An arginine on a loop stood out at this site, with two of the binder's acidic side chains reaching toward it. It belonged to our target, a peptidase S24/S26A/S26B/S26C domain-containing protein from a Blastocatellia bacterium.

Our target: MQPKGRIKRQRPQIEINPESLDFVRWAHFEITRNGHVSFRLGGSNMEPTIKYREMVTVAPIDVTTLQPGDIVLHCTPRDTAVVQRVVRFIYTPEGKFVITRGDNCLLENAPVPVEYVIGQIIAVERDGEQISLINPER

Our starting minibinder, 65 residues long: QRDDRVDELLSSSGQSPEEVELLRKVYPELRAAGLTDFSSILRFLKKFKLSETQKDWILALARLR

Here is the predicted structure of the unmutated complex.
């Protein structure tokens, strides 16, 4: 009965799957319906800020208010999802784009339209506690 | 003009010179083929051995023009 008998699995524990459009649809649906979504992060790209398999909570954000330093869940051009930190923006006649990078990464992600942002990471659960990840300089 | 923007984005991305050079070879072929939609671009890119990050960059560059 390792994690077996975890009868209180009322909400799914979903790791980010780079090839799963179902995760993106599910996240949008949960945020729209419940005002947030929580899941375990399946990578180490945000270490040490968010450690492998830690539970994060995503809330809606008005993308016009995004600032460098915000941690966001966003779609990639390949319709996968990542959790990354906002680094900077590109302004074009076709719209505003955001560039993100993992805290544990040297390489920036390719720019995506700000409309690809699904929500802001507001908290991580660590050692039974909720730790705020909202940028205090907002 | 557009090449300057692409050069700036690639130089600040943290990619190696080899990675940048590969993208510089692939992107003009994509433009010459006239492909702009996600599925057509990904199908076109199958003949190149690109990482997932490199595919994301090609898709982003195609949108930015």
């Amino acid at each position: 009965m390792q994690p077996k008998g975890r009868i209180k699995r009322q909400r799914p524990q979903i790791e980010i799957n780079p090839e799963s459009l179902d995760f993106v649809r599910w996240a949008h649906f949960e945020i729209t319906r419940n005002g947030h979504v929580s899941f375990r992060l399946g990578g180490s790209n945000m270490e040490p800020t968010i450690k492998y398999r830690e539970m994060v909570t995503v809330a809606p954000i008005d993308v016009t208010t995004l600032q460098p330093g915000d941690i966001v869940l966003h779609c990639t051009p390949r319709d996968t999802a990542v959790v990354q930190r906002v680094v900077r923006f590109i302004y074009t006649p076709e719209g505003k784009f955001v560039i993100t990078r993992g805290d544990n990464c040297l390489l920036e992600n390719a720019p995506v339209p700000v409309e690809y942002v699904i929500g802001q990471i507001i908290a991580v659960e660590r050692d039974g506690e909720q730790i705020s990840l909202i940028n205090p300089e907002r | 003009q557009r090449d300057d923007r692409v050069d700036e984005l690639l130089s600040s991305s943290g990619q190696s010179p080899e990675e940048v050079e590969l993208l510089r070879k692939v992107y003009p072929e994509l433009r010459a083929a006239g492909l702009t939609d996600f599925s057509s671009i990904l199908r076109f890119l199958k003949k190149f051995k690109l990482s997932e990050t490199q595919k994301d960059w090609i898709l982003a560059l195609a949108r930015l023009r």

Every structure and outcome here came from computation, with nothing measured at the bench.

That arginine was Arg78, and it formed salt bridges with Glu52 and Asp56 on the binder's fourth helix. The same helix lay against target Pro77, Phe97 and Pro111, while the first helix met target Arg88, Ile90 and Glu108.

We began with R5E+D56G. Binder Arg5, in the first helix, had grazed target Thr92, and Asp56 had rested on target Pro77 and Arg78. Predicted affinity fell, and no reliable pose emerged. Glycine removed a charge and may also have loosened the helix.

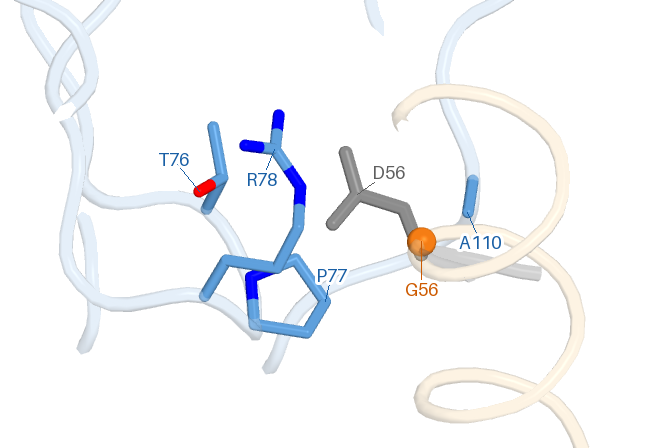
D56G overlaid on the earlier pose near target Pro77 and Arg78, with the old side chain gray, the new residue orange and the target blue. These views use one predicted model apiece and draw its polar contacts as dashes; the text follows the consensus of the predictions, so the two can differ.

R5Q+L64F changed Arg5 again, along with the binder's Leu64, a tail residue lying on target Phe97. Predicted affinity held about level, so the start remained the running best. Gln5 brushed target Tyr91 and Thr92, and Phe64 reached target Ile90 as well as Phe97, without evident benefit.

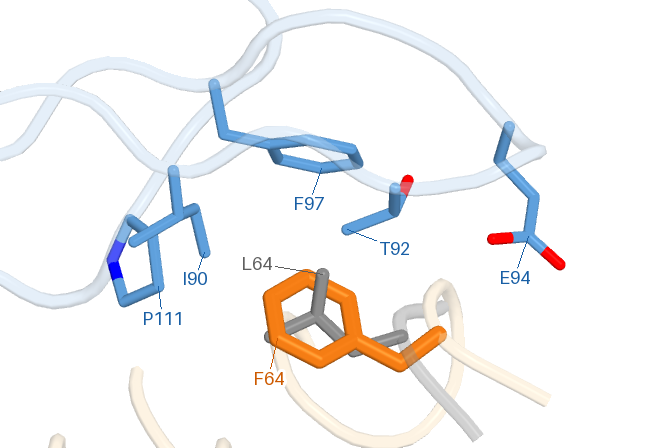
L64F beside target Ile90 and Phe97.

W57N+R63W altered the fourth helix, where Trp57 had covered target Asn109, Ala110 and Pro111, and Arg63 had touched target Phe97 and Pro113 and hydrogen-bonded to Tyr116. The variant was predicted to bind more weakly. Its placement was uncertain, but asparagine probably could not replace the broad tryptophan ring.

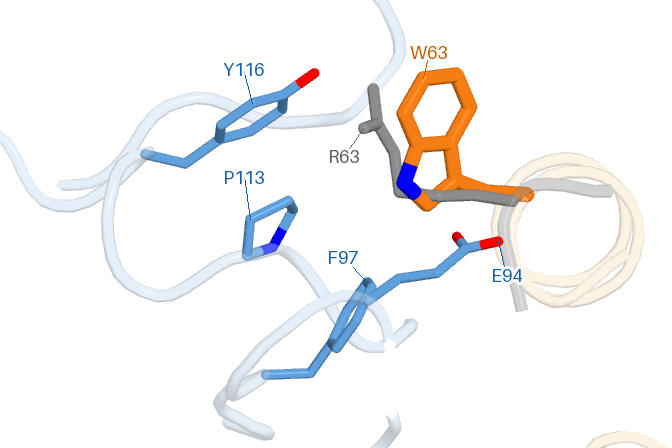
R63W overlaid on the earlier pose, near target Phe97, Pro113 and Tyr116.

E52S+D56E replaced both acids paired with target Arg78. Predicted affinity dropped, leaving no dependable pose. Keeping a negative charge at binder position 56 was apparently insufficient in this pair.

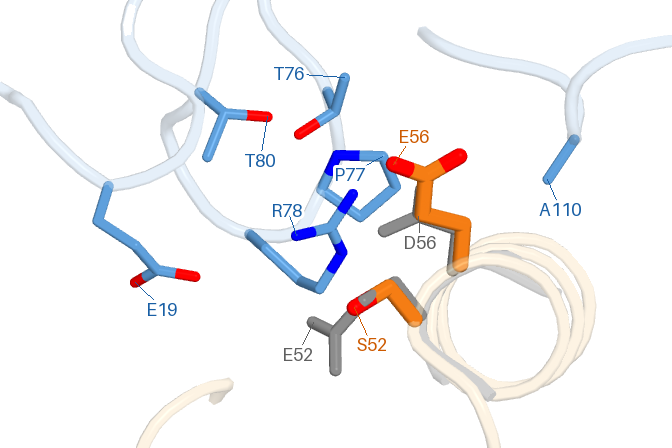
E52S+D56E on the earlier pose, around target Pro77 and Arg78.

L9M+S13H took us to the first helix, where Leu9 had contacted target Ile90 and Ser13 had shared a backbone hydrogen bond with target Glu108. Modelled binding weakened, and the interface was unresolved. Histidine may have crowded the closely approaching backbones.

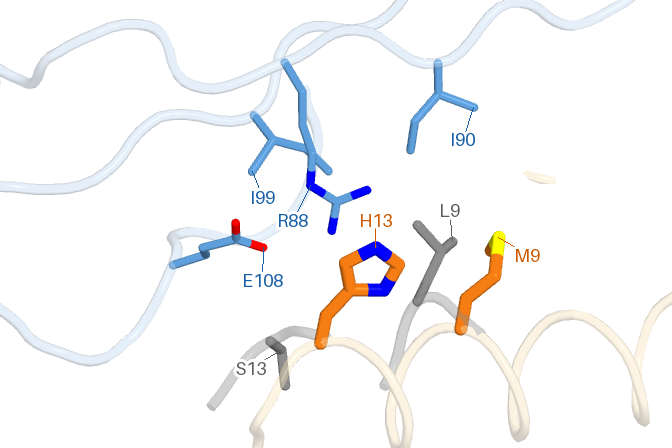
L9M+S13H on the earlier pose, near target Ile90 and Glu108.

Q1S+F38L changed the binder's first residue, which had no lasting target contact, and third-helix Phe38, which leaned on target Arg78. This variant was predicted to bind more tightly and became the running best. Ser1 stayed unengaged, Leu38 met target Arg78 and Asp79, and binder Asp56 gained a hydrogen bond to the Arg78 backbone. Perhaps the smaller leucine let that loop settle closer.

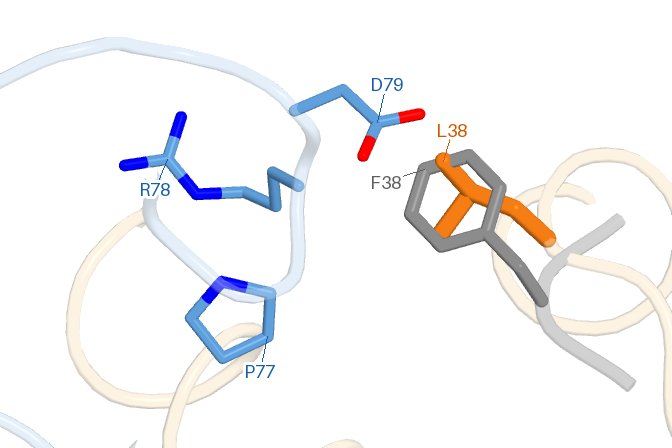
F38L beside target Pro77, Arg78 and Asp79.

L64Q made the tail residue on target Phe97 polar. Predicted affinity fell. Gln64 kept that contact, but the binder shifted, losing hydrogen bonds to target Arg88 and Glu108 while gaining others, including a salt bridge to target Glu94. Since phenylalanine had been tolerated, this position seemed to prefer a hydrophobic side chain.

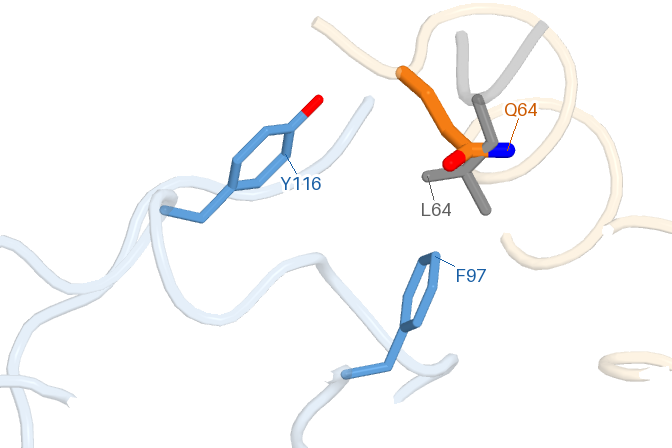
L64Q near target Phe97 and Tyr116, with the old binder overlaid on the new pose.

In L9Q+K55P, binder Leu9 had been touching target Ile90, and fourth-helix Lys55 target Arg78. Predicted affinity fell steeply, with no trustworthy pose. Proline could have disrupted the helix, and glutamine probably suited the hydrophobic patch poorly.

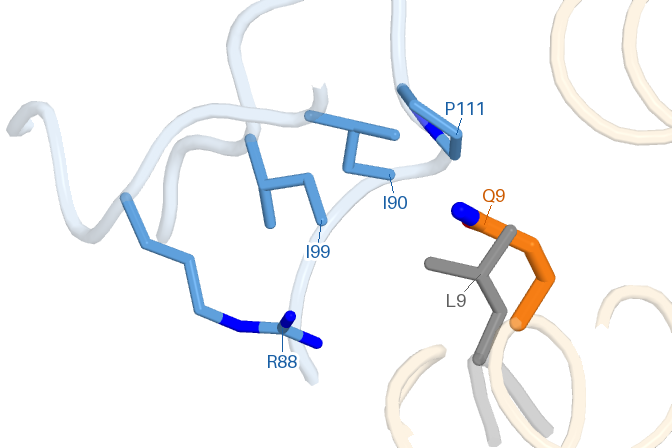
L9Q on the earlier pose, near target Ile90, Ile99 and Pro111.

S12W+D56V replaced first-helix Ser12, hydrogen-bonded to target Arg88, and Asp56, the partner of target Arg78. Much weaker binding was predicted. The binder could not be placed reliably, plausibly because neither replacement could reproduce those polar interactions.

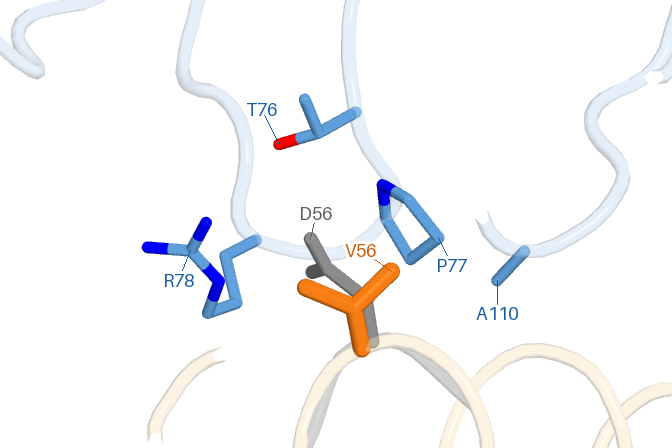
D56V on the earlier pose, beside target Pro77 and Arg78.

S13L+L38V changed the serine against target Glu108 and the leucine against target Arg78 and Asp79. Predicted affinity plunged, and the pose became uncertain. Bulk at binder position 13 may again have interfered, or valine may have been too short at 38.

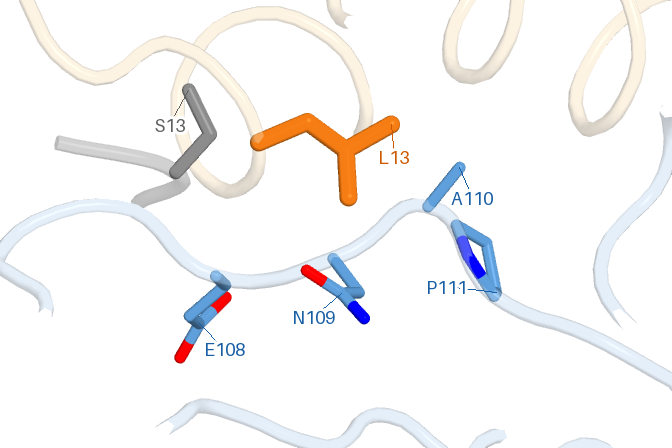
S13L on the earlier pose, beside target Glu108 through Pro111.

S12D+D56V revisited the binder's links to target Arg88 and Arg78. It was predicted to bind far more weakly, with no convincing arrangement. An acid near Arg88 might sound attractive, but it evidently could not rescue a design carrying Val56.

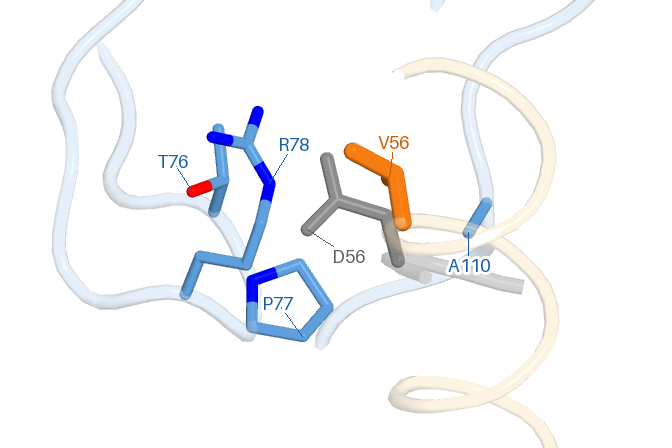
D56V on the earlier pose, among target Thr76, Pro77 and Arg78.

Next came E52Q+W57Y. Binder Glu52 had paired with target Arg78, despite lying near target Glu19, and Trp57 had spanned target Asn109 to Pro111 while hydrogen-bonding to the Glu108 backbone. Predicted affinity fell sharply. No clear pose remained, suggesting that the charge, the larger ring or both mattered.

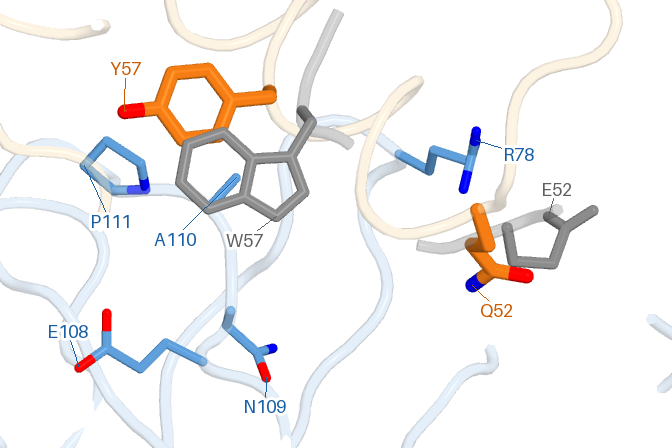
E52Q+W57Y with target Arg78 and Glu108 through Pro111.

L9Q+R63L exchanged the leucine on target Ile90 and the arginine on target Phe97 and Pro113. Computed binding was much weaker, and the placement doubtful. Both variants with Gln9 had now fared badly, hinting at a hydrophobic requirement without isolating it.

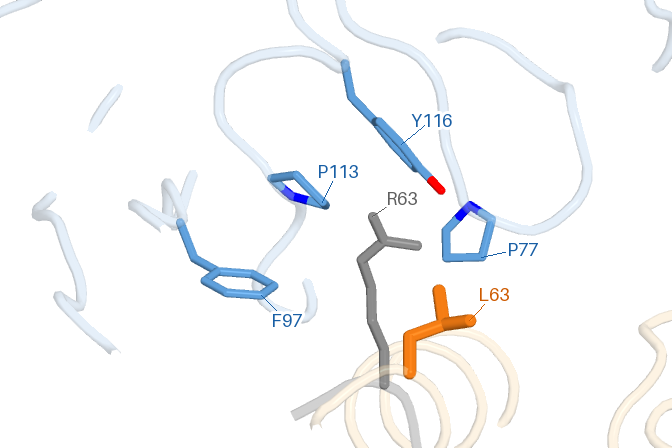
R63L near target Phe97, Pro113 and Tyr116.

I58V trimmed a methyl group from a fourth-helix residue with no persistent target contact. Predicted affinity rose greatly, giving a new running best. Val58 also stayed off the target, but binder Leu9 now reached target Pro111. The helices may have repacked, although the contacts hardly explained so large a gain.

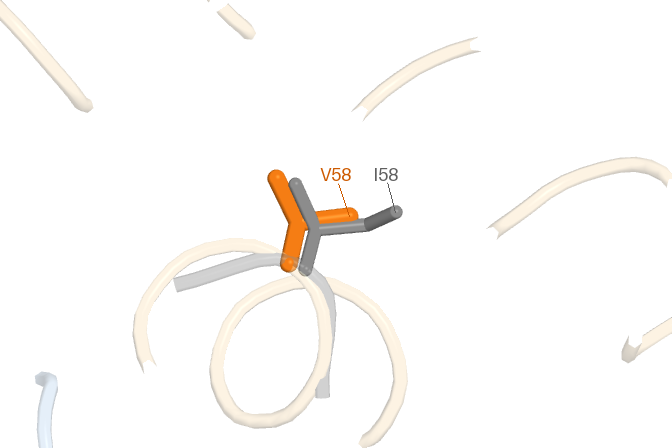
I58V, with no target residue close enough to draw.

D56Q+W57N replaced neighbours that had held target Arg78 and the stretch from Asn109 to Pro111. The variant was predicted to bind much more weakly. It lacked a credible pose, probably from losing both a salt bridge and an aromatic surface.

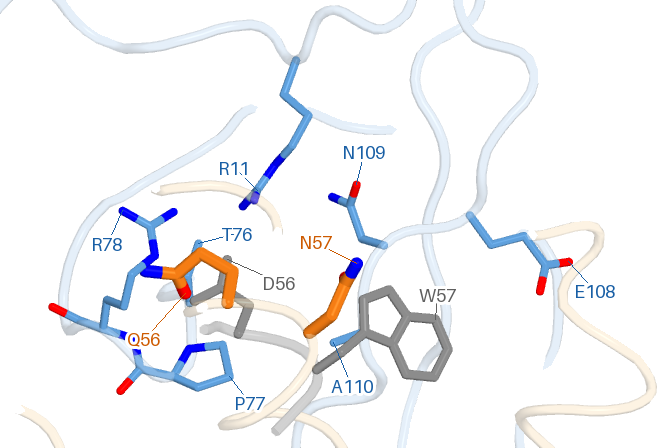
D56Q+W57N on the earlier pose, near target Arg78, Asn109 and Ala110.

L38I+A60G altered binder Leu38, on target Arg78 and Asp79, and fourth-helix Ala60, on target Pro111. Predicted affinity dropped a long way. Ile38 only skimmed target Pro77, Gly60 scarcely reached Pro77 and Pro111, and binder Leu9 lost Pro111. New contacts with target Leu107 and Glu108 apparently could not offset the looser packing.

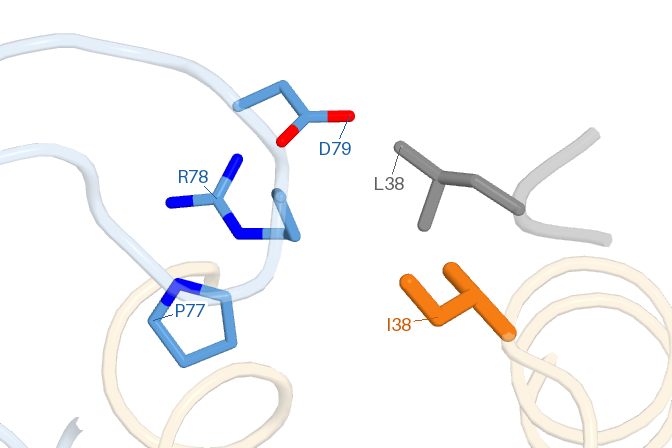
L38I beside target Pro77, Arg78 and Asp79.

Q15D+L42V changed two glancing contacts, binder loop residue Gln15 at target Leu107 and third-helix Leu42 at target Arg78. Far weaker binding was predicted, without a settled pose. Aspartate was probably a poor partner for leucine, and valine may have destabilized the helix.

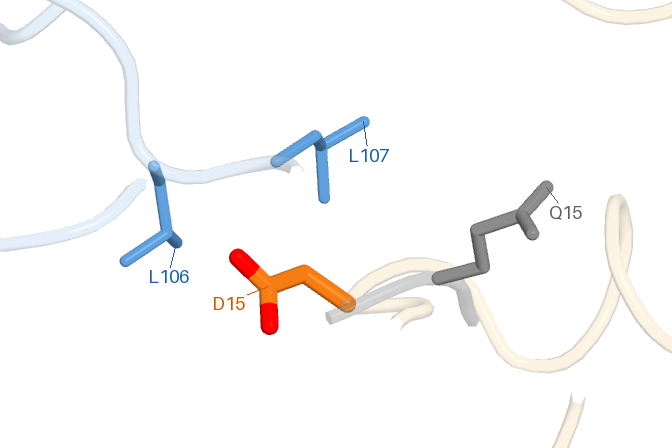
Q15D on the earlier pose, near target Leu106 and Leu107.

Q15F+L42E changed those same light contacts with target Leu107 and Arg78. Predicted affinity rose, and this became the running best. Phe15 lay against Leu107 and Glu42 formed a salt bridge with Arg78. Binder Leu9 added target Ile99, while binder Glu52 and Asp56 gave up some contact with Arg78 but kept their salt bridges. Either mutation could have driven the gain, since each complemented its partner.

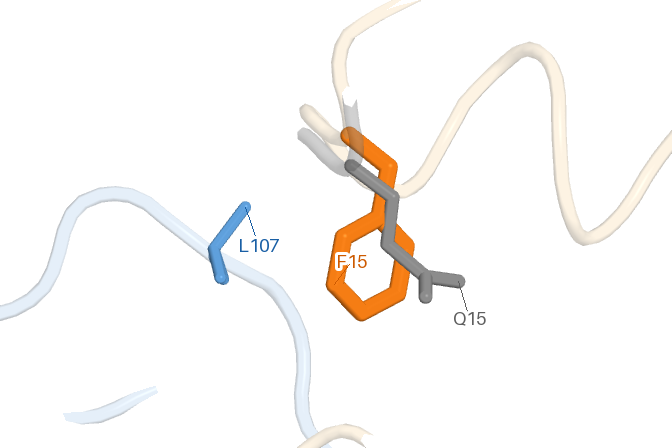
Q15F beside target Leu107.

That left Q1S+Q15F+F38L+L42E+I58V as the overall best, with a confidently modelled interface and far tighter predicted binding than the start.

Its sequence was: SRDDRVDELLSSSGFSPEEVELLRKVYPELRAAGLTDLSSIERFLKKFKLSETQKDWVLALARLR

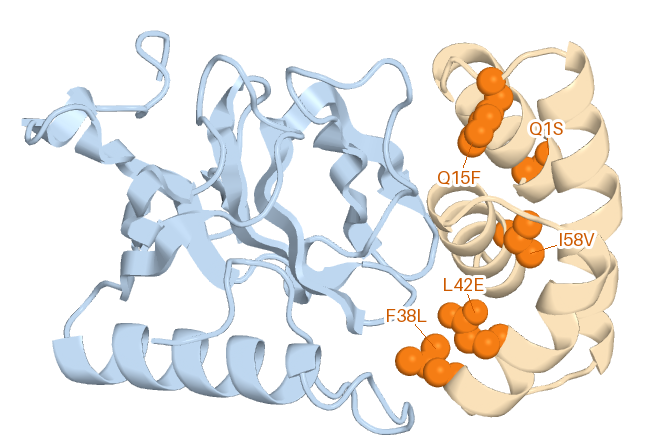
The final complex, with the target pale blue, the binder pale orange and the mutated side chains as orange spheres.

So what did this target want? Around its Arg78, the predictions favored acidic binder residues, Glu42, Glu52 and Asp56, with leucine alongside at 38. Across its hydrophobic surface, they favored binder Leu9 on target Ile90, Ile99 and Pro111, binder Trp57 along target Glu108 to Pro111, and binder Ala60 on Pro111. At the edges, they favored binder Phe15 against target Leu107 and a hydrophobic residue at binder position 64 against target Phe97. A small serine suited binder position 13, where the backbones met, and valine suited 58, behind the interface.

The predictions argued against removing those acids, shrinking Trp57, enlarging Ser13, putting polar residues at binder positions 9 or 64, and introducing glycine or proline into the fourth helix. Only L64Q and I58V were tested alone, so the other preferences remained inferences from paired mutations and modelled contacts.